# Antibody Fv variants against a bacterial UDP-glucose/GDP-mannose dehydrogenase domain

The target was a bacterial UDP-glucose/GDP-mannose dehydrogenase N-terminal domain-containing protein: MRKISVIGTGYVGLSTGVCLSDMGNTVVCVDKDKDKIDKLKNGQVPIYEPGMDKLLERNCVAGKLAFTTDLEKTVKHTDIIFLAVGTPSNEDGSADLTQVRTAIKNIAKQ

Starting Fv, with heavy (HC) and light (LC) chains each numbered sequentially: VH: EVQLVQSGAEVKKPGASVKVSCKASGYTFTRFIIHWVRQAPGQGLEWIGGIYPGDGETYYRRKFQGRVTMTADTSTSTVYMELSSLRSEDTAVYYCARLPTLYKRKEYLSSYWGQGTLVTVSS VL: DVQVTQSPSSLSASVGDRVTITCRSSQSYEEYFPLFSISWYLHKPGKAPQLLIYDVSKRASGVPDRFSGSGSGTDFTLTISSLQPEDFATYYCLQRIAPLYTFGQGTKVEIK

In silico complex, binder last:
């Protein structure tokens, strides 16, 4: 069994996680936002994408997709990690990499 | 009300096959995995495998791979489990069931079991 | 294959006794977090198995609060705080590491 961890449950992270699980992978999506994770665990998809809620349900029921806030426990035994955290723009137009750097630091501690 | 109703008892000779049916009602058939579990006389429960009727994907315990086939007929809301090359140790009560998942919706946190089907393998 | 071992295989107890049943997995809860799940079932002859505990420690709907579950790592426990006459049965733990399920061998709880 190969476990894939997706860090971040924005549109990209969620779409990637759901699609990878539907392809037959075992996927765990991690986000620090507990309220968002609780909603996802209950099938409440925070983005509008036709059919996403049904694919999420199918893959959760099959045990191919799961959601958690616990980064450390998740990545400790992960084969592949996808970083899907945001890179918003700074006021000068450059990319703000704070979220990416924070995620990498947290994973490196493992 | 969720119900799983199984076909009747079967008597088979060694080397034959048996096909047990499980008709589901009271819920959306394609949204839930149906599992098969057996209990031989004097033994504990043994998971055989499961099927997701929505797309027909199956999951078998390695012990049964090559001998078990599970299918679903969505037009009749019925799952079938076929076990081939029967041996005397395959004598058991066979159950179909819905089992809890990690998905937190209320309908996925319960279990439901069929009444059981006795399969007897004797010469 | 994953192995799940219950202990004891059987026990004798009286009404009102505290009963503890242990389920040990060959695989760690932490290794498969959060895809690992333990549930507990009660089974009486001639009846379908009845779900007691899901997701390690959560009681199923309608299950009395004398039933509790706990555990982590490889060791999981079902506790019946005060055994009642209807609790004499065989108990099974069921491990799920998706998509595979593995029952423990069962623990028979008999009247003393």
């Amino acid at each position: 069994m190969r476990k894939i961890s997706v860090i971040g449950t924005g549109y990209v992270g969620l779409s990637t996680g759901v699609c990878l699980s539907d392809m037959g992978n075992t996927v765990v999506c991690v986000d620090k936002d507990k309220d968002k994770i609780d909603k996802l665990k209950n099938g409440q998809v925070p983005i509008y994408e036709p059919g996403m809620d049904k694919l999420l349900e199918r893959n959760c029921v099959a045990g191919k997709l799961a959601f958690t806030t616990d980064l450390e426990k998740t990545v400790k035994h992960t084969d592949i990690i996808f970083l899907a955290v945001g890179t918003p723009s700074n006021e000068d137009g450059s990319a703000d990499l704070t979220q990416v750097r924070t995620a990498i630091k947290n994973i490196a501690k493992q | 009300e969720v119900q799983l109703v199984q076909s009747g008892a079967e008597v088979k000779k060694p080397g034959a096959s048996v096909k047990v049916s499980c008709k589901a009602s009271g819920y959306t058939f394609t949204r839930f995995i149906i599992h098969w579990v057996r209990q031989a006389p004097g033994q504990g429960l043994e998971w055989i495998g499961g099927i997701y009727p929505g797309d027909g994907e199956t999951y078998y315990r390695r012990k049964f791979q090559g001998r078990v086939t599970m299918t679903a007929d969505t037009s009749t809301s019925t799952v079938y489990m076929e076990l081939s090359s029967l041996r005397s140790e395959d004598t058991a009560v066979y159950y179909c069931a819905r089992l809890p998942t990690l998905y937190k919706r209320k309908e996925y946190l319960s279990s439901y079991w069929g009444q059981g089907t006795l399969v007897t393998v004797s010469s | 294959d994953v192995q799940v071992t219950q202990s004891p295989s059987s026990l004798s107890a009286s009404v009102g006794d505290r009963v503890t049943i242990t389920c040990r997995s060959s695989q760690s809860y932490e290794e498969y977090f959060p895809l690992f799940s333990i549930s507990w079932y009660l089974h009486k002859p001639g009846k379908a198995p009845q779900l007691l505990i899901y997701d390690v420690s959560k009681r199923a709907s309608g299950v009395p609060d004398r039933f509790s579950g706990s555990g982590s790592g490889t060791d999981f426990t079902l506790t019946i705080s005060s055994l009642q006459p209807e609790d004499f049965a065989t108990y099974y733990c069921l491990q799920r590491i998706a998509p595979l399920y593995t029952f423990g061998q069962g623990t028979k709880v008999e009247i003393k």

All structures and changes in binding described here were predicted, not measured.

## Trial 1: HC isoleucine 33 to aspartate

Predicted binding, given HC isoleucine 33 to aspartate, stayed about level, and the starting design remained the running best. In CDR-H1, the isoleucine had rested against target Val61 and Ala62. The aspartate instead formed a salt bridge with target Arg58, while HC Asp55 lost its own bridge to that arginine. One charge pair seemingly just replaced another.

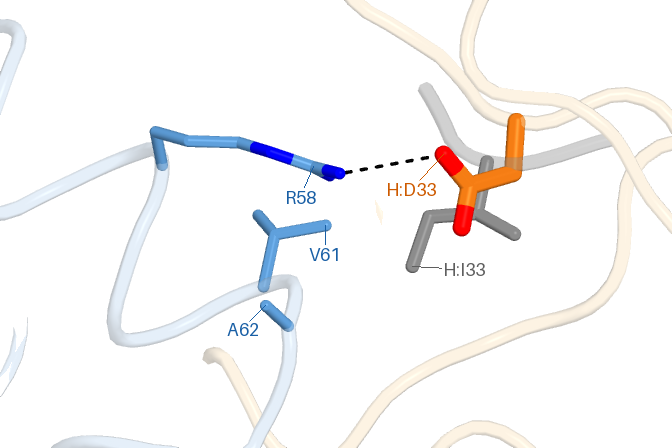
HC isoleucine 33 to aspartate, with the old side chain gray, the new one orange, and target Arg58, Val61 and Ala62 blue. Only one of the repeated predictions is pictured each time, with dashes for its possible hydrogen bonds; the discussion ignores those that don't recur across predictions.

## Trial 2: HC threonine 101 to leucine, LC phenylalanine 33 to tryptophan

Carrying both changes, the binder was predicted to attach less firmly, and neither was kept. HC Thr101 in CDR-H3 had grazed target Val61. LC Phe33 in CDR-L1 had lain against target Thr68, Asp70 and Lys73, with a backbone hydrogen bond to target Lys3. The variant could not be placed reliably, so crowding by either larger side chain was only a guess.

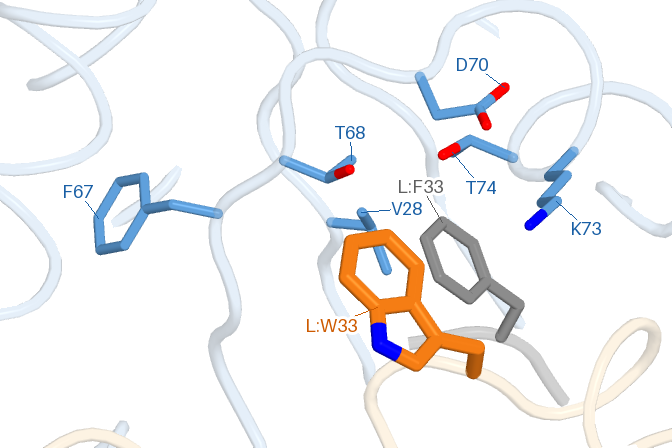
LC phenylalanine 33 to tryptophan, overlaid on the earlier pose, with target Thr68, Asp70 and Lys73.

## Trial 3: HC tyrosine 103 to threonine, HC tyrosine 108 to leucine

Against the running best, this CDR-H3 variant was computed to bind far more weakly and was dropped. HC Tyr103 had covered target Lys41, Gly43 and a helix face from Leu56 to Val61. HC Tyr108 had touched target Val61 and hydrogen-bonded to target Glu57, which a leucine side chain cannot do. No dependable complex emerged, and neither change could be blamed alone.

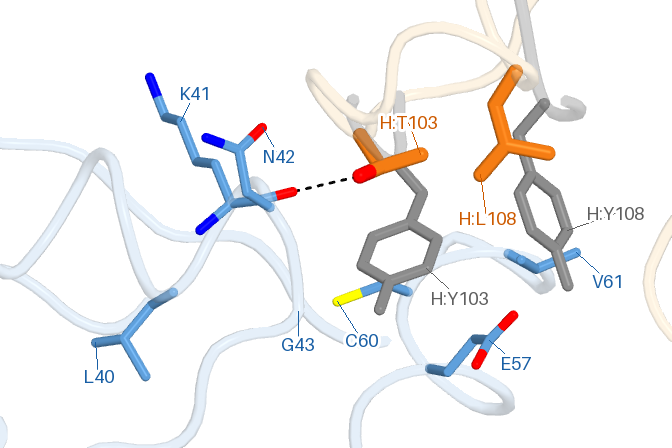
HC tyrosine 103 to threonine and tyrosine 108 to leucine, with target Lys41, Glu57, Cys60 and Val61.

## Trial 4: HC lysine 104 to glutamine, LC alanine 98 to leucine

Modelled binding, given this pair, dropped sharply, so the running best stood. HC Lys104 in CDR-H3 had leaned on target Lys41, their backbones hydrogen-bonded, and LC Ala98 in CDR-L3 had sat against target Gly63. Leucine may have been too bulky there, but the variant's placement was too uncertain to tell.

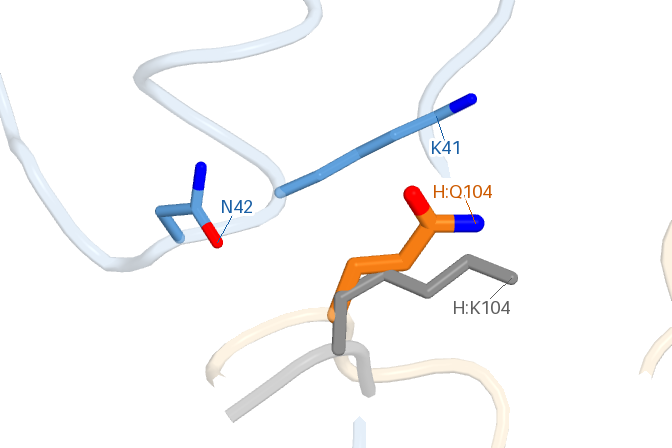
HC lysine 104 to glutamine, with target Lys41 and Asn42.

## Trial 5: HC tyrosine 103 to leucine

Carrying HC tyrosine 103 to leucine, the binder was expected to attach more firmly, and it became the running best. Leucine kept only target Glu57 and Cys60 from the tyrosine's broad footprint. Elsewhere, HC Arg105 gained a salt bridge with target Glu57, and LC Pro34 reached target Ala66 and Thr68. The smaller hydrophobic side chain may have let the loops settle better against the target.

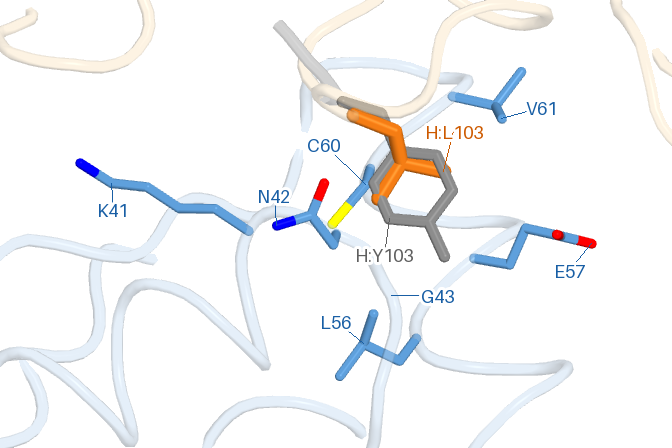
HC tyrosine 103 to leucine, with target Lys41, Glu57, Cys60 and Val61.

## Trial 6: LC tyrosine 32 to leucine, LC isoleucine 97 to glutamate

Compared with the running best, this variant was predicted to bind more tightly, and both changes were carried forward. LC position 32 in CDR-L1 only brushed target Lys3 before and after, and LC position 97 in CDR-L3 had no lasting contact in either form. LC Glu31 gained a backbone hydrogen bond to target Lys3, suggesting an indirect effect on loop shape.

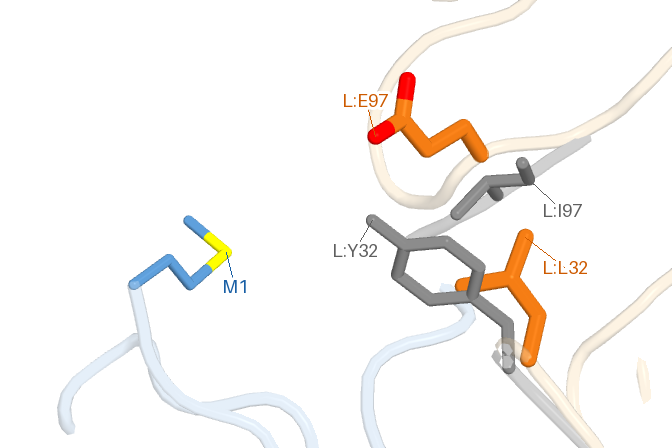
LC tyrosine 32 to leucine and isoleucine 97 to glutamate, with target Met1.

## Trial 7: HC aspartate 55 to glutamine, HC tyrosine 59 to aspartate

Computed binding, given these CDR-H2 changes, stayed roughly level, and they were not adopted. HC Gln55 lay against target Arg58 without the aspartate's salt bridge, and HC Glu57 lost its bridge to that arginine too. HC Asp59 gave up the tyrosine's faint contact with target Ala62 and Lys64. The bridges may have added little, or the relocated negative charge may have compensated.

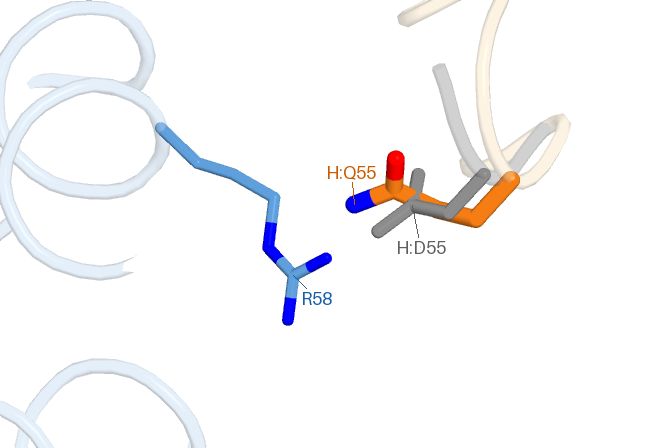
HC aspartate 55 to glutamine, with target Arg58.

## Trial 8: LC glutamate 97 to isoleucine

With LC glutamate 97 returned to isoleucine, the binder was predicted to attach less firmly, so glutamate stayed. The isoleucine skimmed target Met1, and LC Pro34 lost contact with target Thr68. This reversal isolated a benefit of glutamate despite its lack of a steady partner. Longer-range attraction to the target's lysines was one possible reason.

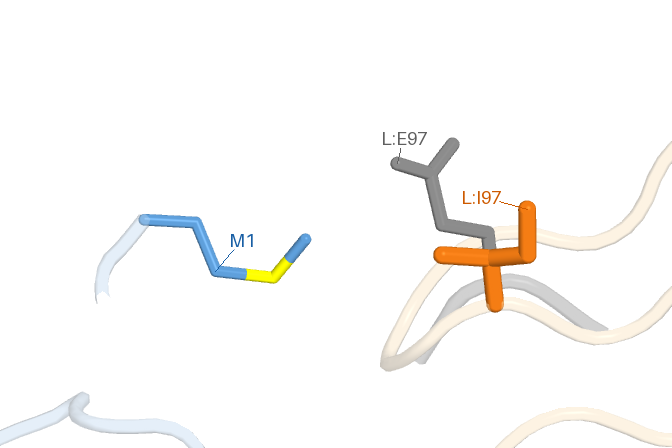
LC glutamate 97 to isoleucine, with target Met1.

## Trial 9: LC alanine 98 to threonine, LC proline 99 to tryptophan

This CDR-L3 variant and the running best were modelled to bind about the same, and nothing was carried forward. Threonine loosened the alanine's contact with target Gly63. Tryptophan reached target Met1 and Lys64, whereas proline had hardly met target Ala62. Gain and loss may have cancelled.

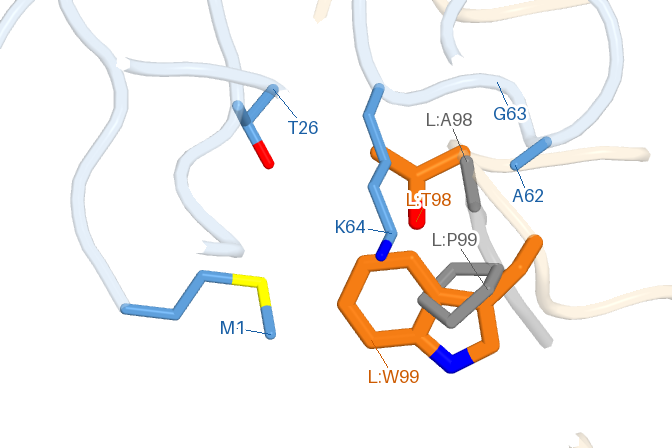
LC alanine 98 to threonine and proline 99 to tryptophan, with target Met1, Gly63 and Lys64.

## Trial 10: HC arginine 31 to alanine, HC arginine 105 to tyrosine

Predicted binding, given both changes, dropped steeply, and the pair was discarded. HC Arg31 in CDR-H1 and HC Arg105 in CDR-H3 had each formed a salt bridge with target Glu57, and the latter had also hydrogen-bonded to the backbone of target Asn42. The variant had no trustworthy pose, but removing both positive partners of the glutamate was a plausible cause.

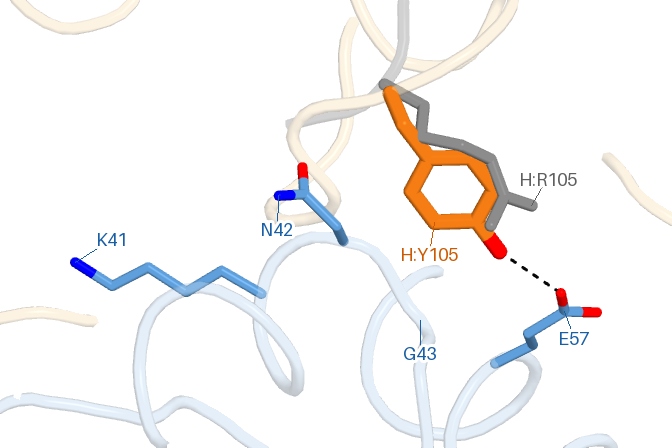
HC arginine 105 to tyrosine, with target Asn42 and Glu57.

## Trial 11: HC arginine 31 to histidine

Carrying HC arginine 31 to histidine, the binder was expected to attach about as firmly, leaving the running best unchanged. Histidine lost the salt bridge with target Glu57 and only grazed target Val61. That bridge appeared dispensable, perhaps because HC Arg105 still paired with the glutamate.

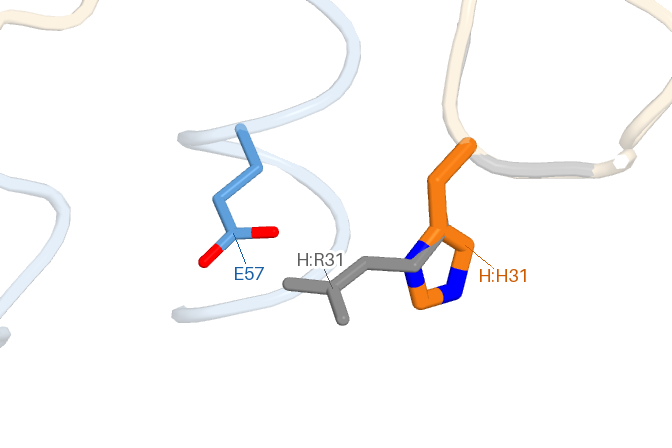
HC arginine 31 to histidine, with target Glu57.

## Trial 12: LC glutamate 31 to leucine, LC proline 34 to histidine

Set against the running best, this CDR-L1 variant was predicted to bind far more weakly and was rejected. The backbone hydrogen bond at LC position 31 moved from target Lys3 to target His77. Histidine kept the proline's contact with target Thr68 but lost Val28 and Ala66. Between them, LC Phe33 came away from target Lys3, Thr68 and Asp70. Proline's rigid ring may have shaped this loop, though neither change was tested alone.

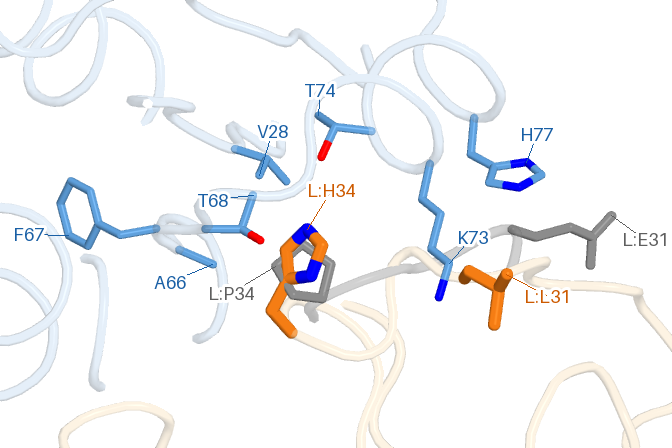
LC proline 34 to histidine and glutamate 31 to leucine, with target Val28, Ala66, Thr68 and His77.

## Trial 13: HC arginine 105 to tyrosine

Computed binding, given HC arginine 105 to tyrosine alone, dropped, and arginine was retained. Tyrosine scarcely reached target Asn42, losing both the hydrogen bond there and the salt bridge with target Glu57. The setback was smaller than in trial 10, suggesting that HC Arg31 partly covered for the missing charge.

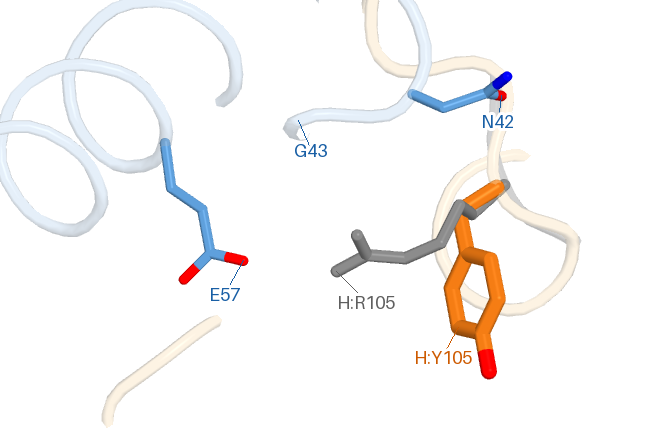
HC arginine 105 to tyrosine, with target Asn42, Gly43 and Glu57.

## Trial 14: HC leucine 103 to proline, LC glutamate 31 to aspartate, LC phenylalanine 33 to threonine

Carrying all three changes, the binder was modelled to attach much less firmly, and none was kept. Proline lost the leucine's hold on target Glu57 and Cys60. Both LC positions lost their backbone hydrogen bonds to target Lys3, and close packing gave way to glancing contacts with target Lys73 and His77. The binder also shifted on the target, perhaps because two anchoring loops were disturbed together.

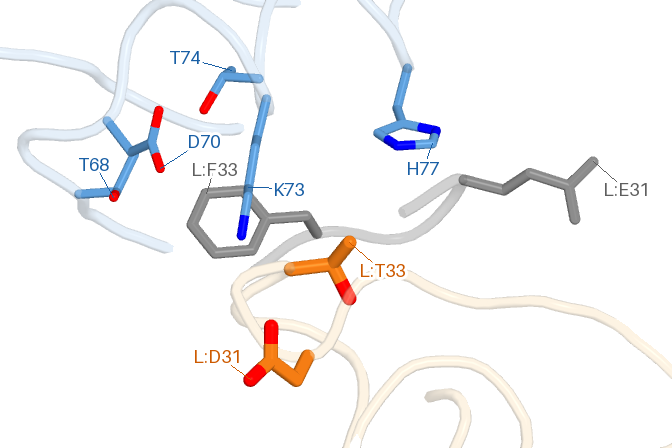
LC phenylalanine 33 to threonine and glutamate 31 to aspartate, with target Thr68, Asp70, Lys73 and His77.

## Trial 15: HC tyrosine 59 to isoleucine, HC leucine 102 to valine

Relative to the running best, this variant was predicted to bind more weakly and was set aside. Isoleucine lost the tyrosine's light touch on target Ala62 and Lys64. In CDR-H3, valine met target Cys60, whereas leucine had met target Gly63. Shorter reach may have mattered, but these small differences did not clearly explain the result.

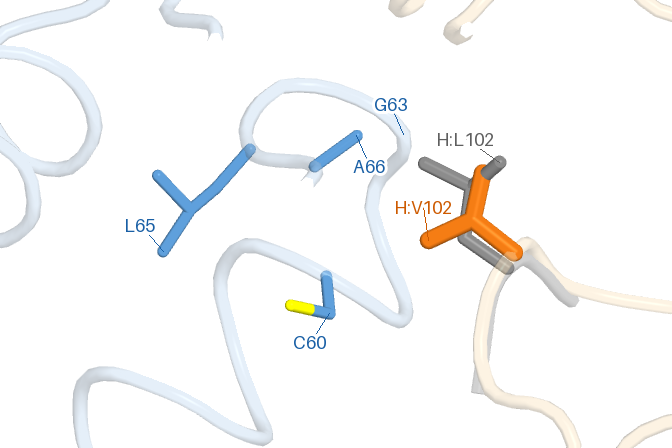
HC leucine 102 to valine, with target Cys60 and Gly63.

## Trial 16: HC isoleucine 33 to valine, HC serine 110 to lysine, LC proline 99 to threonine

Predicted binding, given these three changes, rose, making the variant the running best. Valine kept target Val61 but released Ala62, threonine settled against target Lys64, and HC position 110 in CDR-H3 still had no stable contact. HC Leu102 gained target Cys60. However, HC Arg105 lost its salt bridge and hydrogen bond, and LC Glu31 lost its bond to target Lys3. The mixed contacts did not fully explain the gain, and no single change could be credited.

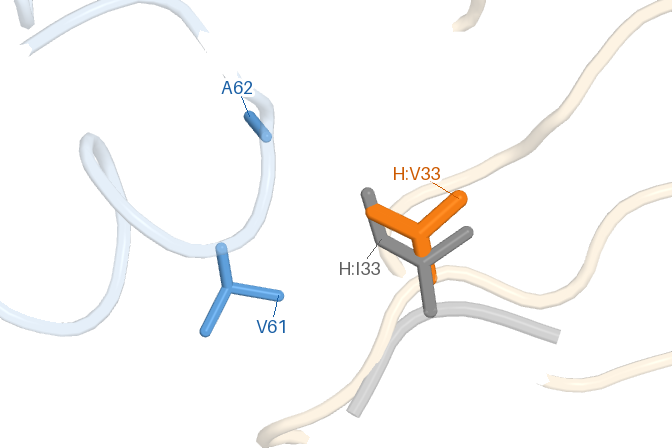
HC isoleucine 33 to valine, with target Val61 and Ala62.

## The resulting design

The overall best combined the changes of trials 5, 6 and 16 and was predicted to bind far better than the start, with a confidently modelled interface.

Its sequence was: VH: EVQLVQSGAEVKKPGASVKVSCKASGYTFTRFVIHWVRQAPGQGLEWIGGIYPGDGETYYRRKFQGRVTMTADTSTSTVYMELSSLRSEDTAVYYCARLPTLLKRKEYLKSYWGQGTLVTVSS VL: DVQVTQSPSSLSASVGDRVTITCRSSQSYEELFPLFSISWYLHKPGKAPQLLIYDVSKRASGVPDRFSGSGSGTDFTLTISSLQPEDFATYYCLQREATLYTFGQGTKVEIK

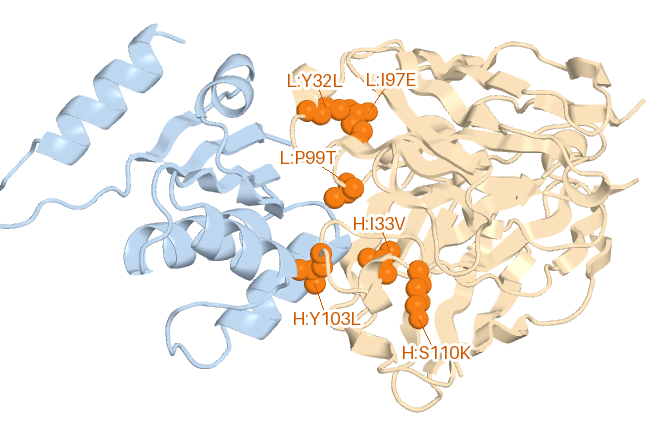
The whole final complex, with the target pale blue, the binder pale orange, and side chains that differ from the start as orange spheres.

## What the predictions favored

On the target helix bearing Glu57, Cys60 and Val61, the predictions favored hydrophobic cover from HC Val33, Tyr52, Leu102, Leu103 and Tyr108. Leucine outperformed tyrosine at HC position 103 despite its smaller footprint. Nearby, HC Lys104 held the backbone of target Lys41.

Complementary charges surrounded this patch: HC Arg31 faced target Glu57, HC Asp55 and Glu57 faced target Arg58, and LC Glu30 faced target Lys76. Several salt bridges could be lost without a net predicted cost. Even so, arginine was favored over tyrosine at HC position 105, and glutamate over isoleucine at LC position 97.

On the target's strands and the adjoining loop and helix, the favored CDR-L1 offered aromatic LC Phe33, rigid LC Pro34 and aliphatic LC Leu35, together covering target Val28, Ala66, Thr68 and Lys73.

The predictions argued against removing HC Arg31 and Arg105 together. They also disfavored variants that replaced LC Phe33, LC Pro34, HC Leu102, HC Lys104 or HC Tyr108, or put threonine or proline at HC position 103. Each of those changes came with others, so its individual cost remained uncertain.